The target is a pseudouridine synthase RsuA/RluA-like domain-containing protein from Verrucomicrobiota.

Target sequence: MLNNNEAPLVVLEDFLSWILFEDNDLLVLDKPAWLVCHPSKNGPWSSLVGVTKEYLGVDSIHLVSRLDRETSGVVMLAKHRKAASFWQKGVEQRNVRRQYLAILKGEMTEESEISTFIGNDPDSKVFVKQRVTQESRKSQKAITCFEPLKFGNGHTFCRVTTKTGRKHQIRVHANYIGHEIIGDKLYGSSDSYYLSFCQGGWSDKWIKELGMKRQALHGNKLAHQENGQNFSAPLPSDMKEYLKKSVGWQPKEVEEVIKGAGQELSCR

Starting nanobody, numbered sequentially along its chain: QLQLVESGGGLVQAGGSMRLSCAASGTPIVSPMGWHRQAPGKQRELVAKIFGDKTNYDDSVKGRFTISRDNTKNTVYLQMNSLKVEDTAVYYCAALDYDTDEWEYWGQGTQVTVSS

Predicted structure:
Amino acid sequence: MLNNNEAPLVVLEDFLSWILFEDNDLLVLDKPAWLVCHPSKNGPWSSLVGVTKEYLGVDSIHLVSRLDRETSGVVMLAKHRKAASFWQKGVEQRNVRRQYLAILKGEMTEESEISTFIGNDPDSKVFVKQRVTQESRKSQKAITCFEPLKFGNGHTFCRVTTKTGRKHQIRVHANYIGHEIIGDKLYGSSDSYYLSFCQGGWSDKWIKELGMKRQALHGNKLAHQENGQNFSAPLPSDMKEYLKKSVGWQPKEVEEVIKGAGQELSCR
Amino acid sequence: QLQLVESGGGLVQAGGSMRLSCAASGTPIVSPMGWHRQAPGKQRELVAKIFGDKTNYDDSVKGRFTISRDNTKNTVYLQMNSLKVEDTAVYYCAALDYDTDEWEYWGQGTQVTVSS
């Protein structure tokens, strides 16, 4: 329910279509936007973890990777503690790489690596808002690589890789370099979209400024550097349609750049 | 910085009523807010949540507890009616991070004790 900032309850047939990989150790899903990973406040069919427990018939499951409510893409669930420990250590030791696809405002012509500290923004009325700040006990180092795959008509389709996983990291860094994510209600020209959205839900008049109802951010690849396992999620239709219809790129060009985005991780 | 302070707890007889308050300072309450409780030896559990005009309740308290808010006082309330001994716990107010759906900002808690 977009007006109430919650996804509809999950239908099993839809859940089955999100499965990217399953074996005895793992279940890897292509999470749709708006569905939270955890918790299951409106019953088990209201979150990714809840639905997964129902699907597997288990009392517990291990969420190894997570995505924000409005972010789509790869989420990994481990079926037992040993698998969870392996992947969680990989995340902690930075042996797990994550690639995102984002639609950015403005034309970014060259790749860049952004290395800053990120912490809470004490000047914002939005208590979760982060900002680039000085090194301190209250900030953490964040490293994000932006690789433009195509730009034009005031937009960039960007491959984003992260070496760290800080709160709102990609969104903070995109805004910091002057290329905020399309549809981002918090990082851009004003906090007011986020505040109004949290109070009363979406307003159709915002589409002209925001471009999309949700942030145009998709976790399209997750890979373990040492064991060679990797998992990919296709670019979702709402982001594809934005590129074709709102940005005005030719469908063939969009499909070609999406195909190219499936290459190995870059930005060394 | 968001700061949350609970008040209104204490001792009450079974069948009685009590109202908890959670005052926020530093920023307006515009995020989803919730009341959680932790009984001795048990894990903290969500009791009630409010987000915009929508409320949600744990099945164990439906019909007995009501969460509400007053934006002019920057305060969230939990009205607890028909209290049971099982409702004895430390009650915590918390703010939800919309993007992760995690409870990240907590008050210090207020003790509620229901005697038989």
């Amino acid at each position: 329910m977009l007006n109430n900032n919650e996804a509809p309850l999950v239908v099993l047939e839809d859940f089955l279509s999100w499965i990217l990989f399953e074996d005895n150790d793992l279940l890897v899903l292509d999470k749709p936007a708006w569905l939270v990973c955890h918790p299951s406040k409106n019953g088990p069919w209201s979150s990714l973890v809840g639905v997964t427990k129902e699907y597997l018939g288990v009392d517990s499951i291990h969420l190894v990777s997570r995505l924000d409510r409005e972010t789509s893409g790869v989420v990994m669930l481990a079926k037992h503690r040993k698998a969870a420990s392996f992947w969680q250590k990989g995340v902690e030791q930075r042996n797990v790489r994550r690639q995102y696809l984002a639609i950015l405002k403005g034309e970014m012509t060259e790749e860049s690596e952004i290395s800053t500290f990120i912490g809470n923004d004490p000047d914002s009325k939005v208590f979760v808002k982060q900002r680039v700040t000085q090194e301190s006990r209250k900030s953490q180092k964040a490293i994000t690589c932006f690789e433009p795959l195509k730009f034009g008509n005031g937009h960039t389709f960007c491959r984003v890789t992260t070496k760290t996983g800080r709160k709102h990291q990609i969104r903070v860094h995109a805004n910091y370099i002057g290329h905020e994510i399309i549809g981002d209600k918090l990082y851009g020209s004003s906090d007011s979209y986020y505040l109004s959205f949290c109070q009363g839900g979406w307003s159709d008049k915002w589409i002209k400024e925001l471009g999309m109802k949700r942030q145009a951010l998709h976790g399209n690849k997750l890979a373990h550097q040492e064991n060679g396992q990797n998992f990919s999620a296709p670019l979702p239709s709402d982001m594809k349609e934005y590129l074709k219809k709102s940005v005005g790129w030719q469908p063939k060009e969009v499909e070609e750049v999406i195909k190219g985005a499936g290459q190995e991780l870059s930005c060394r | 910085q968001l700061q949350l302070v609970e008040s209104g707890g204490g001792l009450v007889q079974a069948g009685g009523s009590m109202r908890l308050s959670c005052a926020a300072s530093g920023t307006p309450i515009v995020s989803p807010m919730g009341w959680h409780r932790q009984a001795p030896g048990k894990q903290r559990e969500l009791v009630a949540k409010i987000f915009g005009d929508k409320t949600n309740y744990d099945d164990s308290v439906k019909g007995r507890f009501t969460i509400s808010r007053d934006n002019t006082k920057n305060t969230v309330y939990l009205q607890m009616n028909s209290l049971k001994v099982e409702d004895t716990a430390v009650y915590y107010c918390a703010a939800l991070d919309y993007d992760t759906d995690e409870w990240e900002y907590w008050g210090q808690g207020t003790q509620v004790t229901v005697s038989s």

All binding outcomes rest on calculations from predicted structures, not on measurements.

## Step 1

Two binder mutations are combined: Lys49 to Asp in CDR2 and Tyr98 to His in CDR3. Lys49 forms a salt bridge with target Glu6, near target Lys41. Tyr98 contacts target Asn5, Arg69, Glu70, Tyr194 and Phe197, hydrogen bonding to Arg69 and Glu70.

Predicted binding is about the same, and the starting design remains the incumbent. Asp49 has no steady partner, while His98 keeps the backbone bond to target Arg69 and rests against Phe197 and Cys198. Its ring may partly replace that of tyrosine.

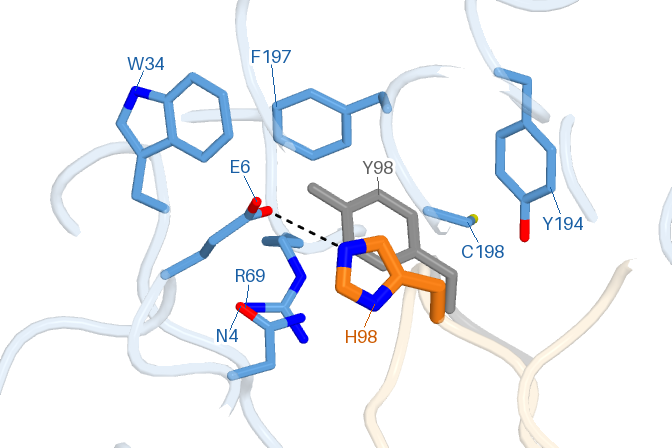
Binder Tyr98 to His near target Arg69, Phe197 and Cys198, with the old side chain gray, the new one orange and target residues blue. These views use one predicted model apiece and draw its polar contacts as dashes; only those that persist from model to model count as bonds in the text.

## Step 2

Binder Lys54, a CDR2 residue without a steady target contact, becomes Leu. The calculation shows no preference, so the incumbent stays. Leu54 grazes target Asn4 and Asn5, probably burying too little surface to help. Binder Asp101 loses its salt bridge to target Lys41.

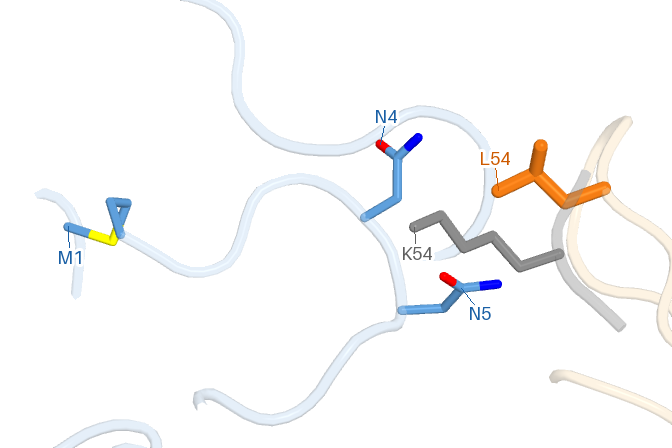
Binder Lys54 to Leu beside target Asn4 and Asn5.

## Step 3

The mutation is binder Asn56 to Asp, at a CDR2 position that does not engage the target. Predicted binding is essentially unchanged, and Asn is retained. The new carboxylate finds no partner either, which likely explains the indifference.

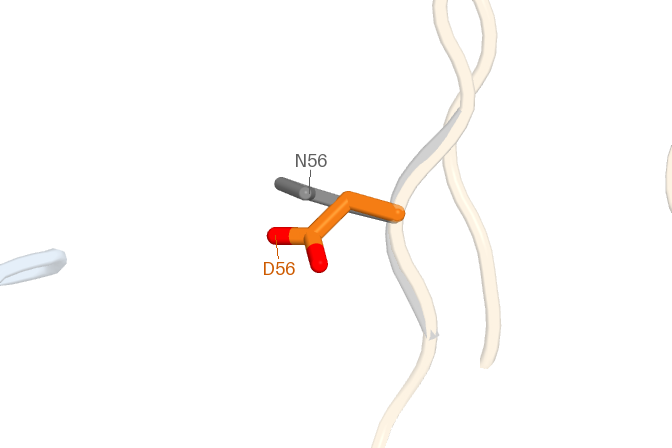
Binder Asn56 to Asp, with the old binder overlaid on the new pose and no target residue close enough to draw.

## Step 4

Binder Tyr98 to Leu replaces the ring lying among target Asn5, Arg69, Glu70, Tyr194 and Phe197. The variant is a poorer predicted binder and is dropped. It cannot be placed reliably on the target; a short, branched side chain may fit this site less well than a flat ring.

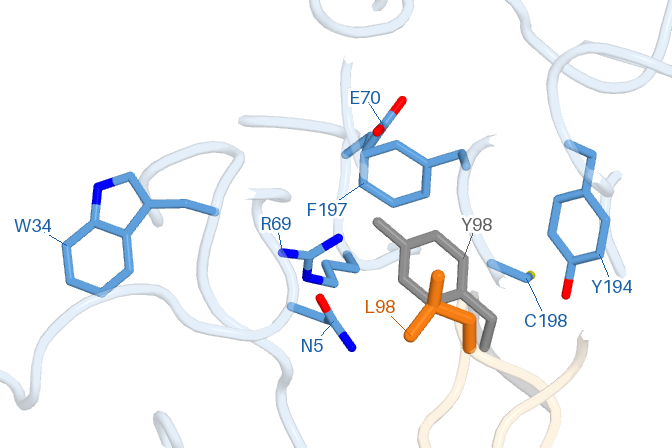
Binder Tyr98 to Leu among target Arg69, Glu70, Tyr194 and Phe197.

## Step 5

This step pairs Asp101 to Tyr with Tyr105 to Phe in the binder's CDR3. Asp101 contacts target Val36 and Pro39 and forms salt bridges with Lys41 and Arg69. Tyr105 lies against target Phe127 and hydrogen bonds to its backbone.

The pair is disfavored by the calculation and set aside, with no dependable model of the complex. Removal of the charge, removal of the hydroxyl or added bulk at 101 could each be responsible.

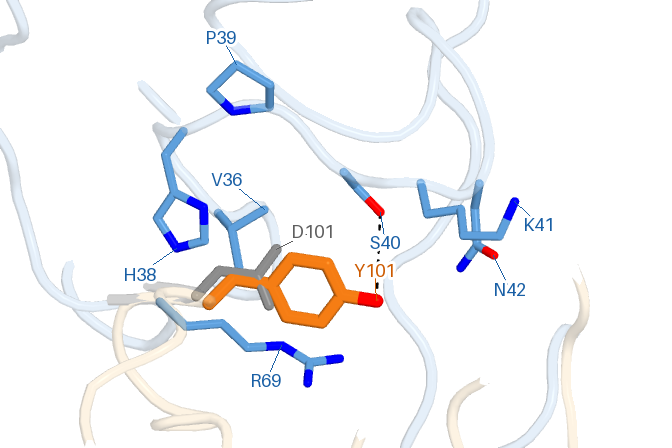
Binder Asp101 to Tyr near target Val36, Pro39, Lys41 and Arg69.

## Step 6

Binder Tyr98, which meets target Tyr194 and Phe197 and bonds to Glu70, now becomes Met. This is predicted to diminish binding, so Tyr stays. The pose is uncertain, but the result suggests that even a flexible hydrophobic chain cannot stand in for the ring.

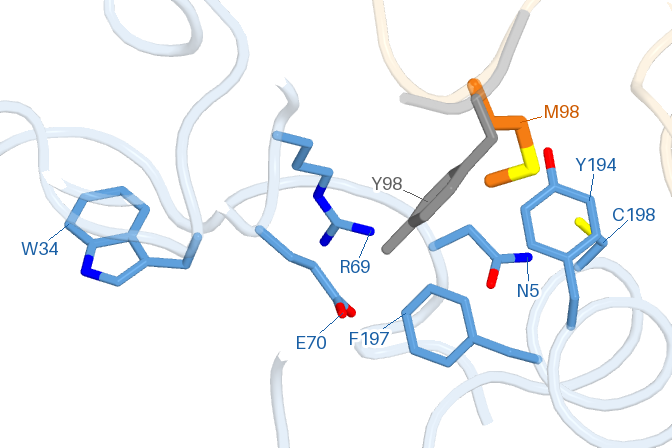
Binder Tyr98 to Met among target Arg69, Glu70, Tyr194 and Phe197.

## Step 7

Binder Ser31 to Pro alters a CDR1 residue touching target Phe127. The calculation favors it, and the variant becomes the incumbent. Pro31 keeps that contact, while binder Asp101 loses its salt bridge to target Lys41. Proline may offer a compact nonpolar surface or restrain the loop usefully.

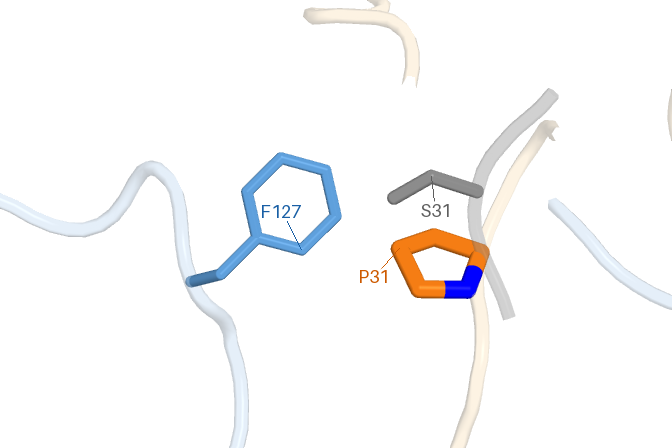
Binder Ser31 to Pro beside target Phe127.

## Step 8

Binder Asp99 to Glu lengthens a CDR3 side chain. Asp99 forms a salt bridge with target Arg171, hydrogen bonds to His168, pairs its backbone with that of Arg69 and sits against the like-charged Asp68.

A poorer predicted binder results, and the incumbent stands. No reliable pose emerges. Since the charge is conserved, the extra methylene probably misplaces the carboxylate.

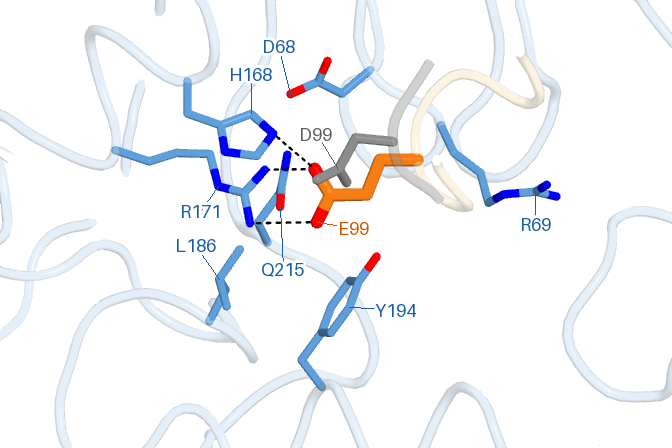
Binder Asp99 to Glu near target Asp68, Arg69, His168 and Arg171.

## Step 9

The binder's CDR1 receives Pro28 to Gly and Pro32 to Gly. Pro28 rests on target Lys125, whereas Pro32 has no steady contact. Together the mutations are predicted to boost binding, and both are carried forward.

Gly28 makes a backbone-to-backbone hydrogen bond with target Lys125. Binder Pro31 moves from target Phe127 to Cys198, and binder Val30 takes up contact with Phe127. Binder Tyr105 gains a bond to target Asn120, while binder Tyr98 parts from target Glu70. Added flexibility may let the loop resettle, though neither glycine can be credited alone.

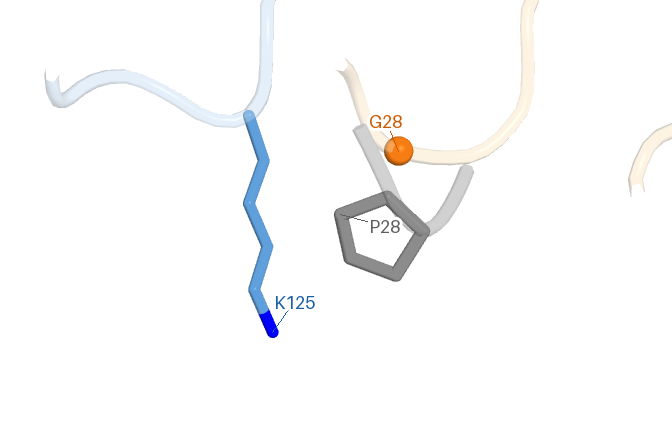
Binder Pro28 to Gly beside target Lys125.

## Step 10

Binder Pro31 to Tyr accompanies Glu102 to Gln in CDR3. Pro31 contacts target Leu195 and Cys198; Glu102 touches target His38 and forms a salt bridge with Arg66. The calculation disfavors the combination, which is discarded.

Tyr31 keeps target Cys198 and hydrogen bonds to Arg69 and the Asn5 backbone. Gln102 trades the salt bridge for a bond to the backbone of target Pro39. Binder Thr27 and Gly28 lose their bonds to target Lys125, although binder Ile29 gains one. The lost charge pair or the shifted loop may outweigh the new bonds.

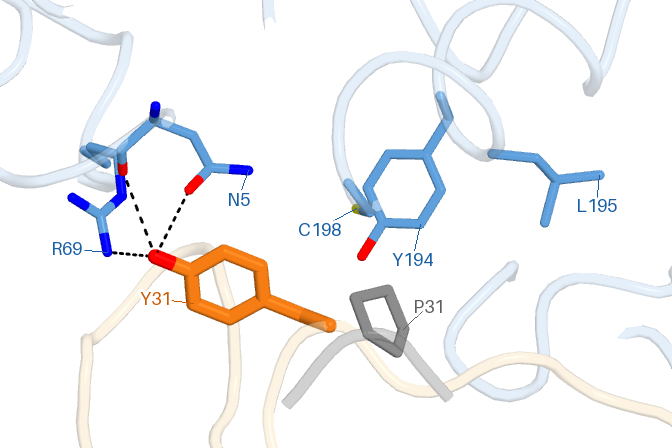
Binder Pro31 to Tyr near target Asn5, Arg69, Leu195 and Cys198.

## Step 11

Binder Ile29 to Val trims a CDR1 side chain that brushes target Leu195 and Gln199. Predicted binding holds level, and Ile is kept. Val29 lightly touches the same residues and target Lys125, suggesting that the missing methyl group contributes little.

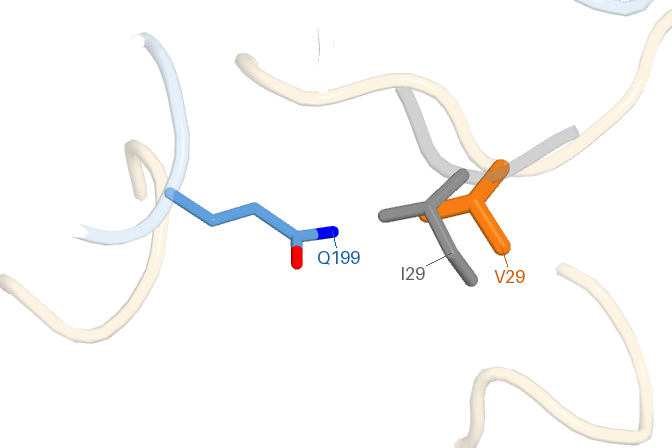
Binder Ile29 to Val beside target Gln199.

## Step 12

The binder mutations are Thr27 to Ser in CDR1 and Tyr98 to Asn. Thr27 hydrogen bonds to the backbone of target Lys125; Tyr98 contacts target Asn5, Arg69, Tyr194, Phe197 and Cys198. This variant is a far poorer predicted binder and is not kept.

Ser27 bonds instead to the backbone of target Ser124. Asn98 retains the backbone bond to target Arg69 but packs only against Cys198, and binder Tyr105 loses its bond to target Asn120. Lost ring packing is a likely cause, given steps 4 and 6, although Ser27 may contribute.

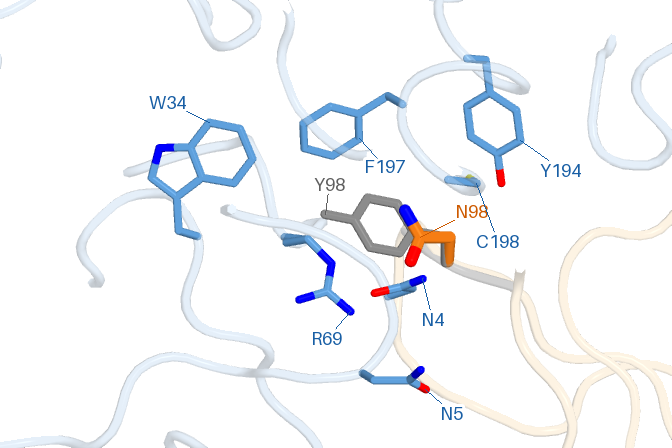
Binder Tyr98 to Asn among target Arg69, Tyr194, Phe197 and Cys198.

## Step 13

Binder Lys54, now in glancing contact with target Glu6, becomes Tyr. The calculation rates the two about equally, leaving the incumbent in place. Tyr54 settles against target Asn5 and binder Phe51 reaches target Asn4, but binder Tyr105 loses its bond to target Asn120. These changes may offset one another.

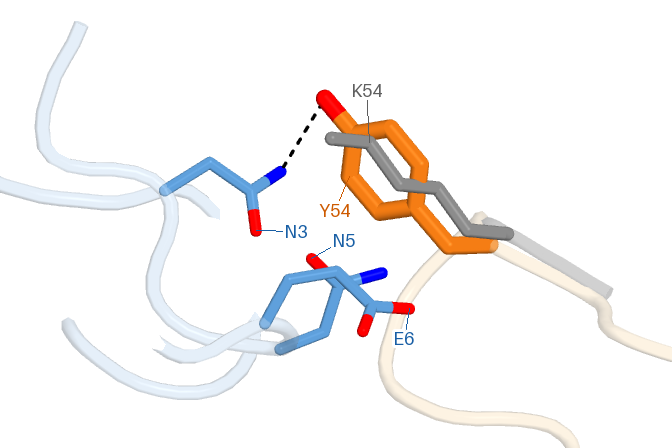
Binder Lys54 to Tyr near target Asn3, Asn5 and Glu6.

## Step 14

Leu96 to Asp and Thr100 to Ala are made together in the binder's CDR3. Leu96 skims target Phe127, and Thr100 lightly touches target Val36, His38 and Asp68. The pair is predicted to diminish binding sharply and is rejected. The resulting pose is unreliable, and such slight original contacts do not explain the loss. Disturbed loop structure is one possibility.

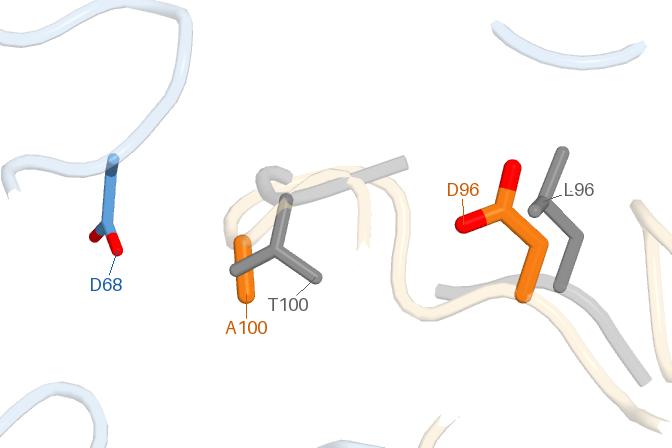
Binder Thr100 to Ala and Leu96 to Asp, with target Asp68.

## Step 15

Binder Ala95 to Met is combined with Asp99 to Thr. Ala95 contacts target Phe127, while Asp99 engages target Asp68, Arg69, His168 and Arg171. The calculation strongly disfavors this variant, and the incumbent remains.

Met95 still meets target Phe127. Thr99 keeps the bonds to target Arg69 and His168 but lacks the Arg171 salt bridge. That loss is a plausible cause, though it cannot be separated from the added bulk at 95.

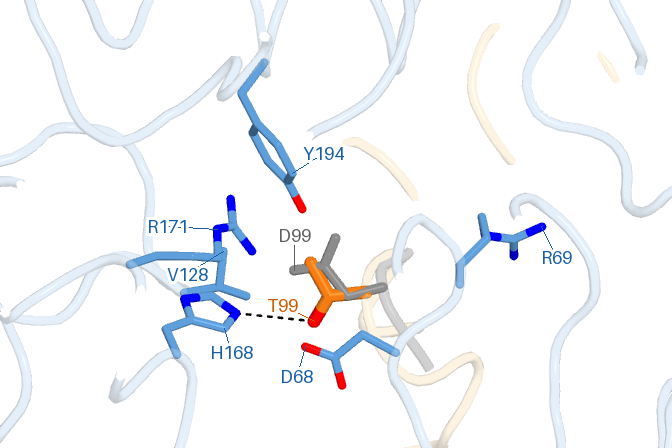
Binder Asp99 to Thr near target Arg69, His168 and Arg171.

## Step 16

Binder Met33 to Ile in CDR1 joins Asp97 to Gln in CDR3. Met33 has no steady target partner; Asp97 contacts target Val128 and forms a salt bridge with Lys167. The result is a better predicted binder and becomes the incumbent.

Ile33 also lacks a partner, and Gln97 only grazes target Val128 and Lys167. Binder Glu104 loses its own bridge to Lys167, while binder Tyr98 regains packing and a hydrogen bond with target Glu70. Either mutation might help indirectly by reseating CDR3.

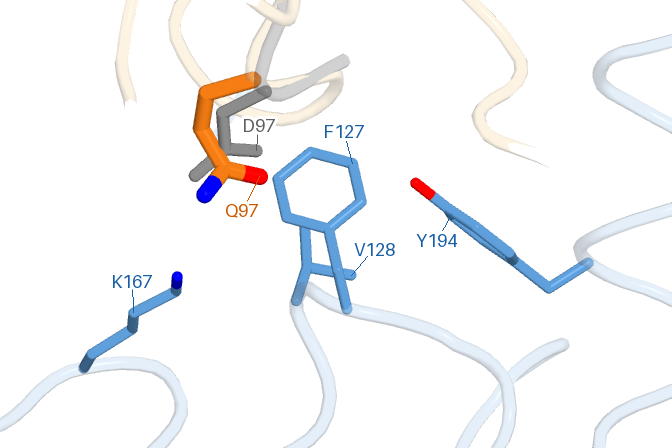
Binder Asp97 to Gln near target Val128 and Lys167.

## Step 17

Binder Leu96, in marginal contact with target Phe127, becomes Ile. This is predicted to diminish binding greatly, so Leu is retained. No trustworthy pose is obtained, and the contacts offer no explanation. As in step 14, loop shape may depend on how leucine fits here.

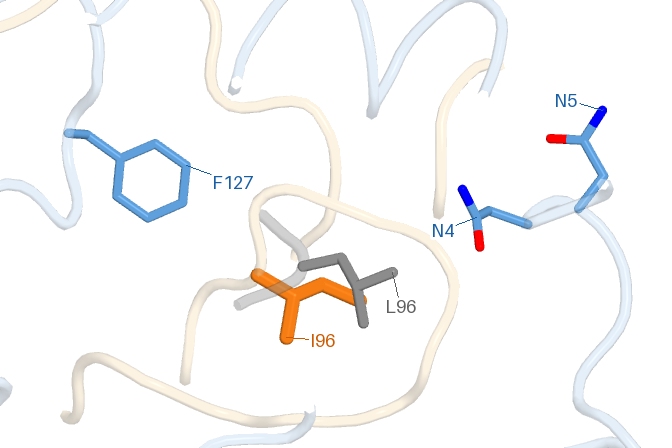
Binder Leu96 to Ile, with target Asn4, Asn5 and Phe127.

## Best design and target preferences

The incumbent from step 16 is the best overall. It carries Pro28 to Gly, Ser31 to Pro, Pro32 to Gly, Met33 to Ile and Asp97 to Gln, and is a far better predicted binder than the start, with a confidently modelled interface.

Final sequence: QLQLVESGGGLVQAGGSMRLSCAASGTGIVPGIGWHRQAPGKQRELVAKIFGDKTNYDDSVKGRFTISRDNTKNTVYLQMNSLKVEDTAVYYCAALQYDTDEWEYWGQGTQVTVSS

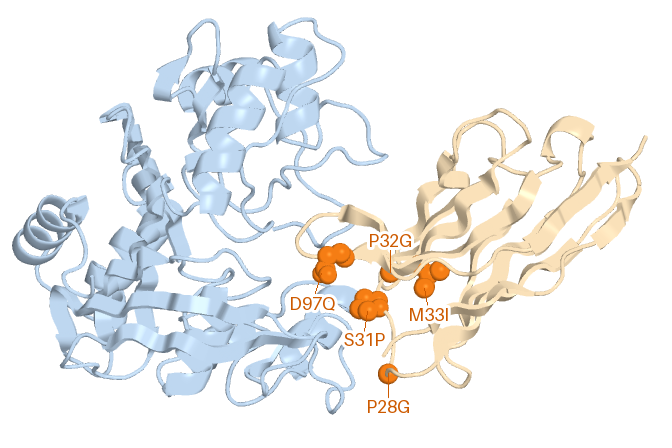
The final complex, with the target pale blue, the binder pale orange and side chains that differ from the start as orange spheres.

The predictions favor an interface centered on the binder's CDR3. Position 98 suits an aromatic ring against target Tyr194 and Phe197, and position 99 a short acidic side chain facing target His168 and Arg171. Binder Asp101 and Glu102 pair with target Arg69 and Arg66, respectively, whereas salt bridges to target Lys167 appear dispensable.

In CDR1, the calculations prefer Pro31 with the glycine pair at 28 and 32, an arrangement in which binder Thr27 and Gly28 bond to the backbone of target Lys125. Binder Leu2, Val30, Ala95 and Tyr105 give target Phe127 nonpolar surroundings. The substitutions tried at binder positions 29, 54 and 56 matter little.

The predictions argue against nonaromatic replacements for binder Tyr98, lengthening Asp99, and replacing Leu96 despite its scant target contact. Removing the charge at binder positions 99, 101 or 102 also looks unfavorable, although each is tested only alongside another mutation.